# Case Study: A Minibinder Against the AexT Chaperone

The target was the AexT chaperone from Vibrio, shown here as a sequence that may be only one domain of the protein. The binder was a minibinder of 78 residues, built from beta strands and a helix. Every structure and every outcome below was computed by a model; none was measured at the bench.

Target sequence: MQPNKEFVSAIENLHLLLSINQPLKVDEVVSFLLDGQEINITEYPVGKLLMFANLPKEFSPTAEVFSQQNMFSQSATKPVLGKDEKTQSWVLWSRSDINHADAISLEEQLTSIIETLDQIWLKESTTFDGIQISDSDKYLIV

Starting design: PTILYFYGQNRLLRIDVDDRTDEATVYRFPRLGGVSSTRPVRNLTNASPDAVRRVFVEVLGFTEYDTEAEAKAARDAA

Predicted starting complex, target first:
Amino acid sequence: MQPNKEFVSAIENLHLLLSINQPLKVDEVVSFLLDGQEINITEYPVGKLLMFANLPKEFSPTAEVFSQQNMFSQSATKPVLGKDEKTQSWVLWSRSDINHADAISLEEQLTSIIETLDQIWLKESTTFDGIQISDSDKYLIV
Amino acid sequence: PTILYFYGQNRLLRIDVDDRTDEATVYRFPRLGGVSSTRPVRNLTNASPDAVRRVFVEVLGFTEYDTEAEAKAARDAA
């Protein structure tokens, strides 16, 4: 299936905006490698722009992380966690309206994915034996 | 505040620790669109500078650098 012209144009402009050295190949799914993290972008379903990233194979969210990440938000593009049953791996994804997609909106959506991955990673990494570095409730409320 | 710089696990981090409260703010230096450290990733508690170093260096395998420039150079060499 040929990619939507608006999708192709938005992806090309995003690639220029980010100054990515990786050559751009615009297929049905476009992938960027950003600081060792692969981010995938596609139109799915028709009329919607889906960004998604696979979490590490070993990752499994706690019930608390899953519930908090998947709560509704005033941000329509807040990423959510889902398990891909075919691969048995977790995916962080965000969906937006392709008719409003441009380089700036795509960068914002992409940044939200990256920031969420880092927040999940940090939360999972910083509670440790005997000396606890833990999340601040104040930051999450704000 | 004490400012710490780390690189590891494909992440370049700045961690700003308030020595009075042992609360810290973690920033990632993103490659996207330019401005590093402007969006905090997380706030941490019980995060004295010594605790941060123990966790990130000894447990998570990060390398600490004295300056932002040194940490960026290490990322770019990796």

The starting design had no reliable predicted placement on the target, so its contacts could not be stated residue by residue. It served as the first baseline. Each candidate was made from the baseline of the moment and replaced it only if predicted to bind better.

1. The first candidate carried Leu32Arg, on the binder's third strand. What Leu32 touched was unknown, since the baseline had no dependable pose. Toward the target, the candidate was predicted to be neither stronger nor weaker, and the baseline stayed. Arg32 had no dependable pose either, so the contacts could not explain why exchanging a greasy side chain for a charged one made so little difference.

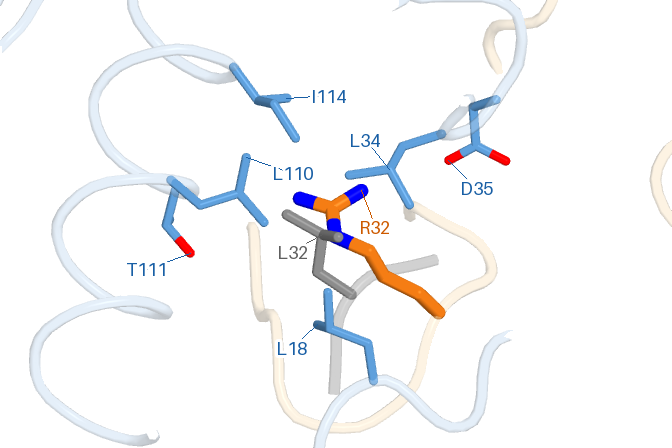
Close-up of Leu32Arg, with the old side chain in gray, the new one in orange and target residues in blue, among them Leu18, Leu34 and Asp35. Throughout, dashed lines are the polar contacts of just the one model drawn; the text counts only contacts that most of the models share.

2. The next mutation was Val59Lys, on the binder's helix. The contacts of Val59 were likewise unknown. The mutation was predicted to render the binder stickier toward the target, and it became the new baseline. The model now placed Lys59 against the target's Phe128. A plausible reason is reach: lysine is much longer than valine and can extend to a surface that valine may not meet.

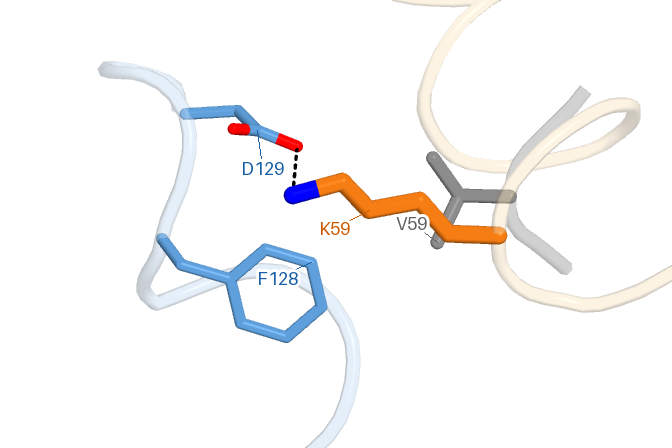
Close-up of Val59Lys, with the target's Phe128 and Asp129.

3. Val52Phe lay earlier on the same helix, where Val52 made only slight contact with the target's Ile131. Following this mutation, the target was predicted to be bound worse than by the baseline, which was kept. Phe52 did rest more fully on Ile131, but the binder's Val55 lost its contact with Ile131, and Leu60 lost its contact with Ser125. The larger ring may have gained its place at its neighbors' expense.

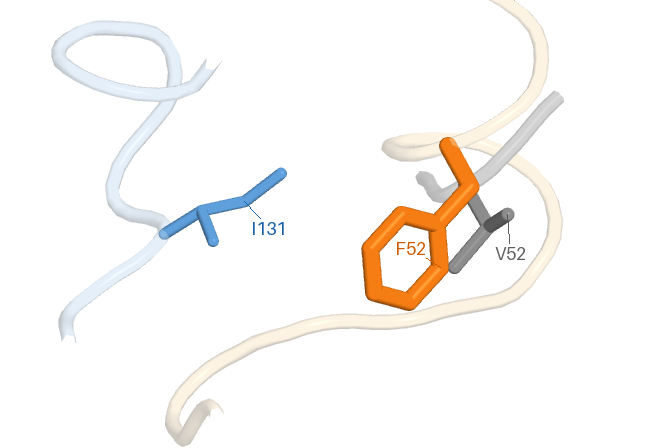
Close-up of Val52Phe, with the target's Ile131.

4. Leu32Val returned to the third strand. Leu32 was now seen lying against the target's Leu34. In the predictions this was a neutral mutation for binding, and the baseline did not change. Val32 kept the contact with Leu34. Both side chains are greasy and similar in size, which probably explains the small effect.

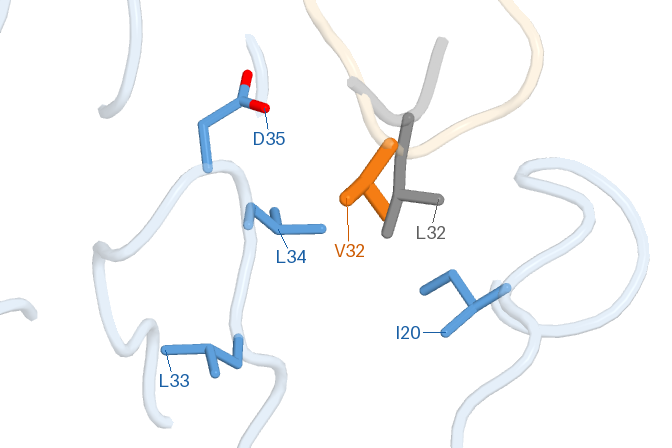
Close-up of Leu32Val, with the target's Ile20, Leu33, Leu34 and Asp35.

5. Arg42Asn changed the fourth strand, where Arg42 lay against the target's Gln119, Leu122 and Ile133. The candidate was predicted to be a much stronger binder than the baseline, and it took over that role. Asn42 touched only Ile133, while the neighboring Val41 of the binder gained contact with Leu122. The shorter, uncharged side chain may have left room for valine to meet the greasy leucine.

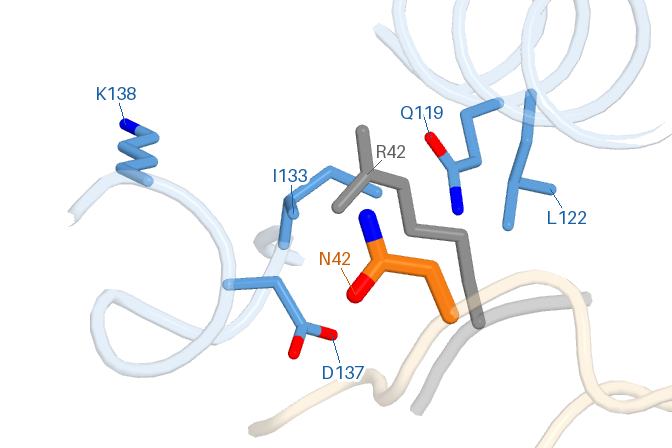
Close-up of Arg42Asn, with the target's Gln119, Leu122 and Ile133.

6. Arg11Gln fell on the second strand. Arg11 formed a salt bridge with the target's Asp118 and lay against Trp121. The predicted effect on binding was strongly negative, and the baseline was retained. The candidate no longer had a dependable pose, so no contacts could be assigned to Gln11. Glutamine is polar but carries no charge, so it could not have replaced the salt bridge to Asp118, a likely part of the loss.

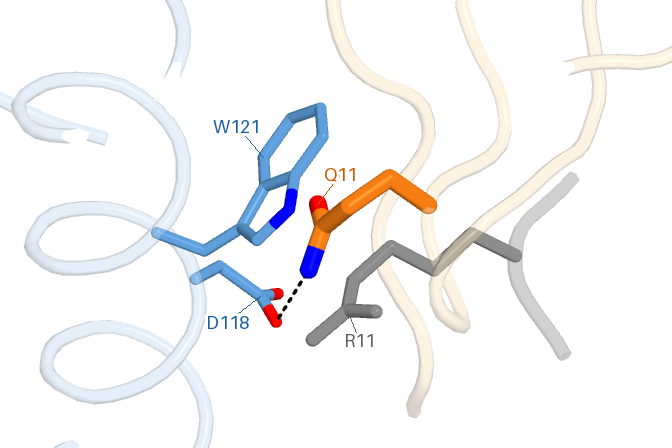
Close-up of Arg11Gln, with the target's Asp118 and Trp121.

7. Pro30Arg/Pro40Tyr combined two mutations, on the third and fourth strands. Pro30 only grazed the target's Asp35, and Pro40 had no lasting contact. Toward the target, the candidate was predicted to be far stronger, and it became the baseline. Arg30 formed salt bridges with Asp35 and Asp118 and lay against Ile114; Tyr40 still touched nothing on the target. The binder's Gly34 gained backbone hydrogen bonds with Leu18 and Ser19, and Val35 reached Leu18. In exchange, Arg11 gave up its salt bridge with Asp118, Asn10 its contact with Asp35, and Arg28 its packing against Asp118. The contacts point to the positive charge of Arg30 facing two acids, but the two mutations were never separated.

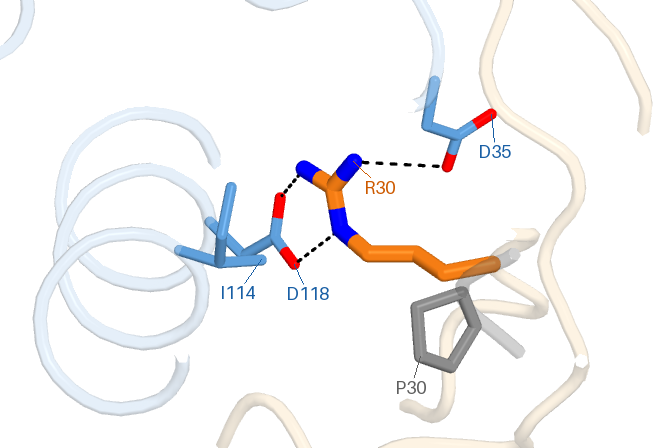
Close-up of Pro30Arg from the paired candidate, with the target's Asp35, Ile114 and Asp118.

8. Gly34Glu altered the loop before the fourth strand, where the backbone of Gly34 was hydrogen-bonded to the target's Leu18 and Ser19. The mutation was predicted to render the binder less sticky toward the target, so the baseline held. Glu34 kept the backbone bond with Leu18 but lost the one with Ser19, against which its side chain now rested. Ala47 gained contact with Ile131. The bulk of glutamate, where glycine has no side chain, may have disturbed the backbone pairing.

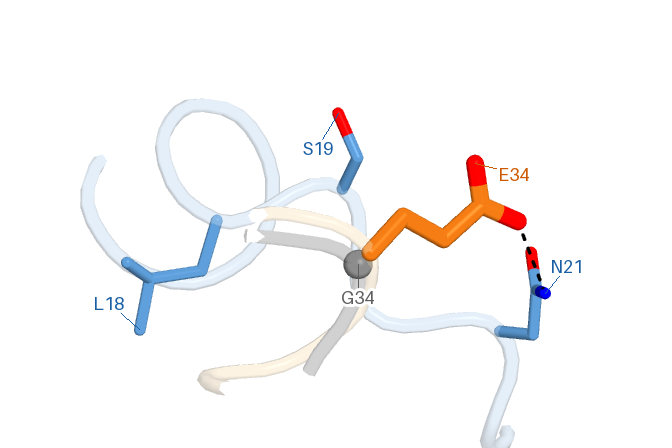
Close-up of Gly34Glu, with the target's Leu18, Ser19 and Asn21.

9. Gly34Glu/Val55Asn paired that loop mutation with one on the helix, where Val55 lay against the target's Asp129 and Ile131. The target was predicted to be bound worse than by the baseline, which remained. Both backbone bonds at position 34 were gone, as was Val35's contact with Leu18. Asn55 touched Thr126 and Ile131, and its side chain bonded to the backbone of Ser125; Arg54 gained a salt bridge with Asp129. These gains evidently did not make up for the losses, though the pair does not show what Val55Asn did by itself.

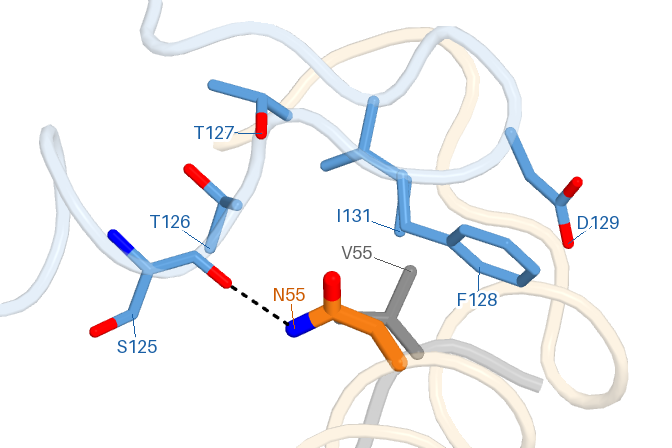
Close-up of Val55Asn from the paired candidate, with target residues including Ser125, Thr126, Asp129 and Ile131.

10. Asn10Ser was a small change in a loop, where Asn10 lightly touched the target's Asp35 and Gly36. It was predicted to be a downgrade to binding, and the baseline stood. Ser10 kept only a light touch on Asp35. Elsewhere, the backbone of Arg31 lost its hydrogen bond to Asp35, and Gly34 lost both of its backbone bonds. Serine's shorter side chain may have supported this edge less well.

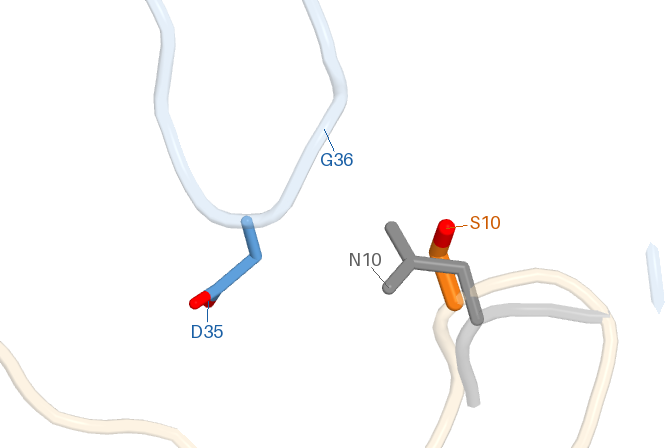
Close-up of Asn10Ser, with the target's Asp35 and Gly36.

11. Glu58Asp sat on the helix, where Glu58 had no lasting contact with the target. The candidate was predicted to be no different from the baseline in binding, so nothing was carried forward. Asp58 also made no lasting contact, although the side chain of neighboring Lys59 gained a hydrogen bond to the backbone of Ser125. Keeping the same charge at a position away from the target probably left little to change.

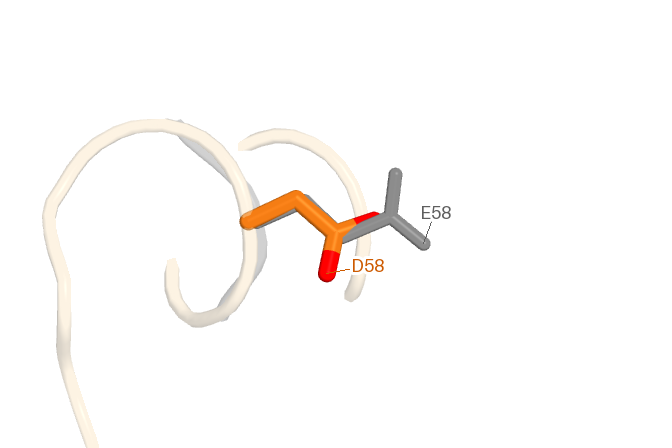
Close-up of Glu58Asp, where no target residue is close enough to be drawn.

12. Pro1Met changed the first residue of the binder, which had no lasting contact with the target. The predicted effect on binding was negative, and the baseline was kept. Met1 touched nothing either, yet Gly34 lost its backbone bonds with Leu18 and Ser19, and Val35 its contact with Leu18. The contacts do not show how a change at the chain's end could have caused this.

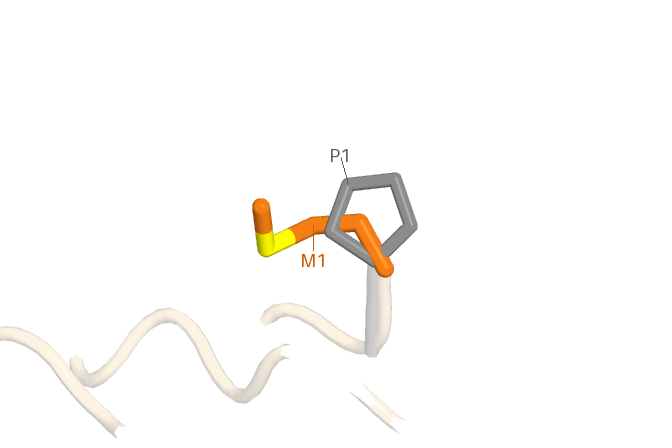
Close-up of Pro1Met, where no target residue is close enough to be drawn.

13. Asn42Gly revisited the fourth strand, where Asn42 lay against the target's Ile133. The candidate was predicted to be neither stronger nor weaker than the baseline, which stayed in place. Gly42 made only a faint contact with Leu122, and Val41 lost its contact with Gln119 and its backbone hydrogen bond to that residue. Why these losses cost nothing is not clear from the contacts.

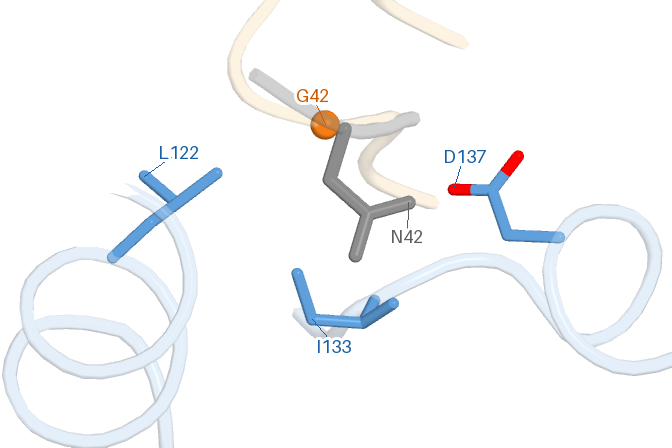
Close-up of Asn42Gly, with the target's Leu122, Ile133 and Asp137.

14. Val55Met tested the helix position alone, where Val55 touched the target's Asp129 and Ile131. The mutation was predicted to make the binder no more and no less sticky, and the baseline was unchanged. Met55 stayed on Ile131 and exchanged Asp129 for Ser125 and Thr126. Another greasy side chain could probably serve the same isoleucine.

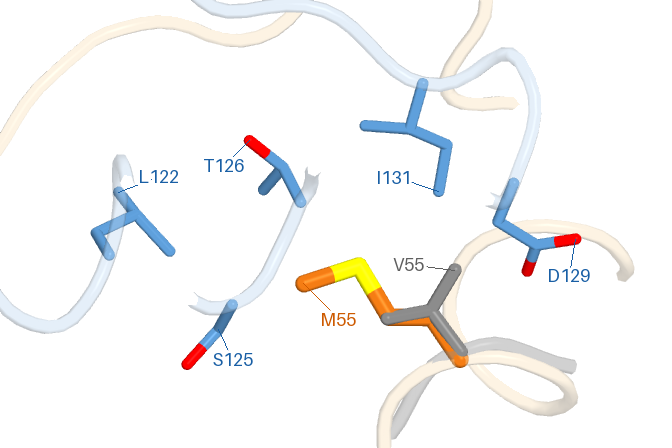
Close-up of Val55Met, with target residues including Ser125, Thr126, Asp129 and Ile131.

15. Val26Glu fell on the third strand, where Val26 lay against the target's Leu122. The target was predicted to be bound far worse than by the baseline, which was retained. The candidate had no dependable pose, so Glu26 could not be given contacts. A likely reason is that a charged side chain is a poor partner for leucine.

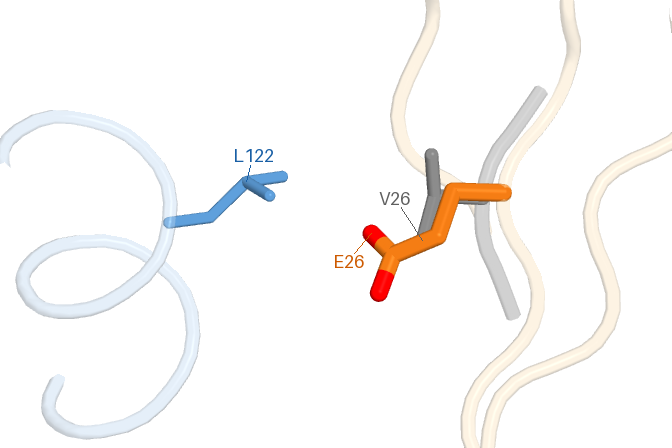
Close-up of Val26Glu, with the target's Leu122.

16. Gly34Glu/Asp66Ala joined the loop mutation at Gly34, still bonded through its backbone to Leu18 and Ser19, with a change at Asp66, a loop residue without lasting target contact. The pair was predicted to be a downgrade to binding, and the baseline stood. Glu34 lost both backbone bonds and rested on Ser19; Ala66 touched nothing. Arg28 gained a salt bridge with Asp35. The lost backbone pairing may have outweighed that gain, but the share of each mutation is unknown.

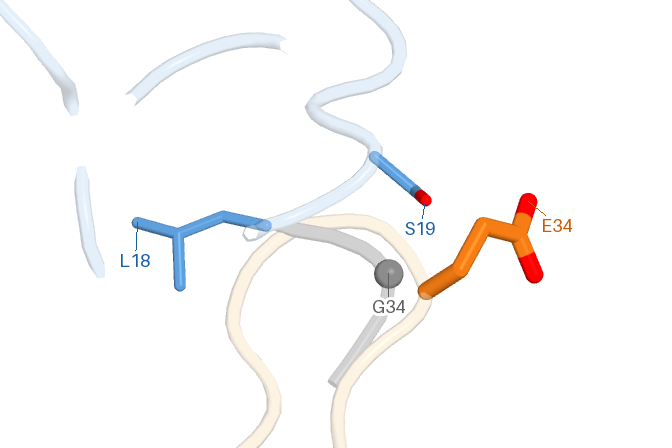
Close-up of Gly34Glu from the candidate that also carried Asp66Ala, with the target's Leu18 and Ser19.

17. Val55Asn/Phe62Met combined the helix position, where Val55 touched Asp129 and Ile131, with a loop residue, Phe62, that lay against Trp121. The candidate was predicted to be a weaker binder than the baseline, which was kept. Asn55 still touched Ile131 and bonded through its side chain to the backbone of Ser125, while Met62 stayed on Trp121. Arg28, Leu32 and Leu60 gained contacts with Asp118, Leu18 and Trp121 respectively, but Gly34 lost both backbone bonds and Val35 its hold on Leu18. Those losses may explain the result; neither mutation can be blamed separately.

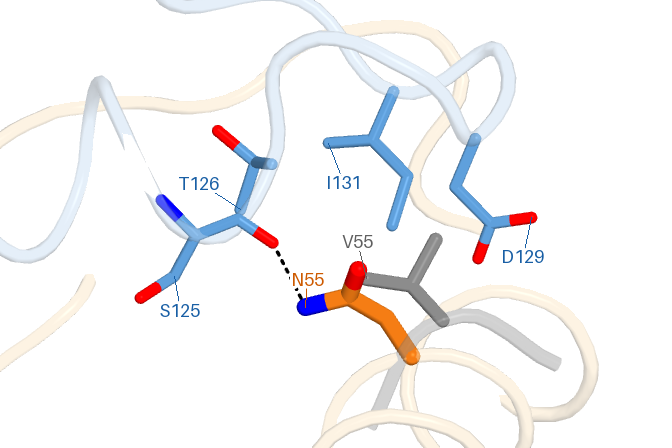
Close-up of Val55Asn from the candidate that also carried Phe62Met, with the target's Ser125, Thr126, Asp129 and Ile131.

The overall best was the baseline carrying Val59Lys, Arg42Asn and Pro30Arg/Pro40Tyr. It was predicted to bind far better than the starting design, with a confidently modelled interface.

Final design: PTILYFYGQNRLLRIDVDDRTDEATVYRFRRLGGVSSTRYVNNLTNASPDAVRRVFVEKLGFTEYDTEAEAKAARDAA

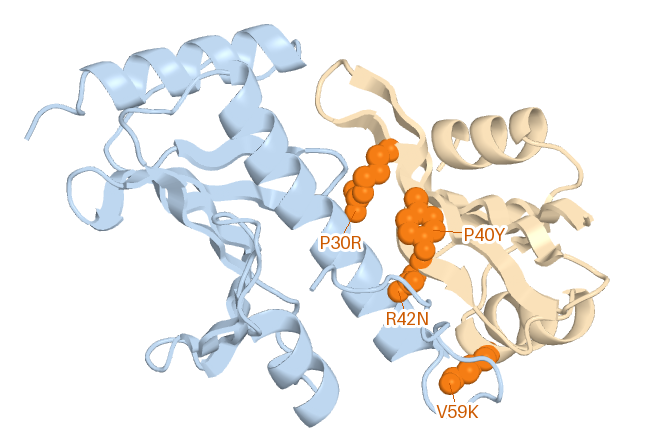
The whole final complex, with the target in pale blue, the binder in pale orange and the side chains that differ from the start as orange spheres.

The predictions favor a binder that meets this target in three ways. The first is positive charge opposite its acids. In the final model, Arg30 bridges Asp35 and Asp118, Arg28 also meets Asp118, Arg39 meets Glu115, and Lys59 meets Asp129. Lys59 was favored by itself, whereas Arg30 was tried only alongside Tyr40. Arg11 is also worth keeping: its exchange for glutamine was predicted to be very costly before Arg30 was present, and in the final model it still lies against Trp121.

The second is a greasy or aromatic surface for the target's Trp121, Leu122 and Ile131. Leu13, Phe56 and Phe62 face the tryptophan, Val26 and Val41 the leucine, Val55 the isoleucine, and Leu44 both of the latter. Position 26 should stay greasy and uncharged. Position 55 tolerated methionine; asparagine there appeared only in weaker pairs, so its own effect remains open. Position 52 is better left small than filled with phenylalanine.

The third is an undisturbed backbone edge. Gly34 pairs with Leu18 and Ser19, and every candidate with glutamate there was predicted to be weaker, including the one in which it was the only change. Asn10 is best kept as well. At position 42, arginine is best avoided, while asparagine and glycine were predicted to serve equally. Position 32 accepted valine without penalty; its arginine result came before any dependable pose and is a weaker guide.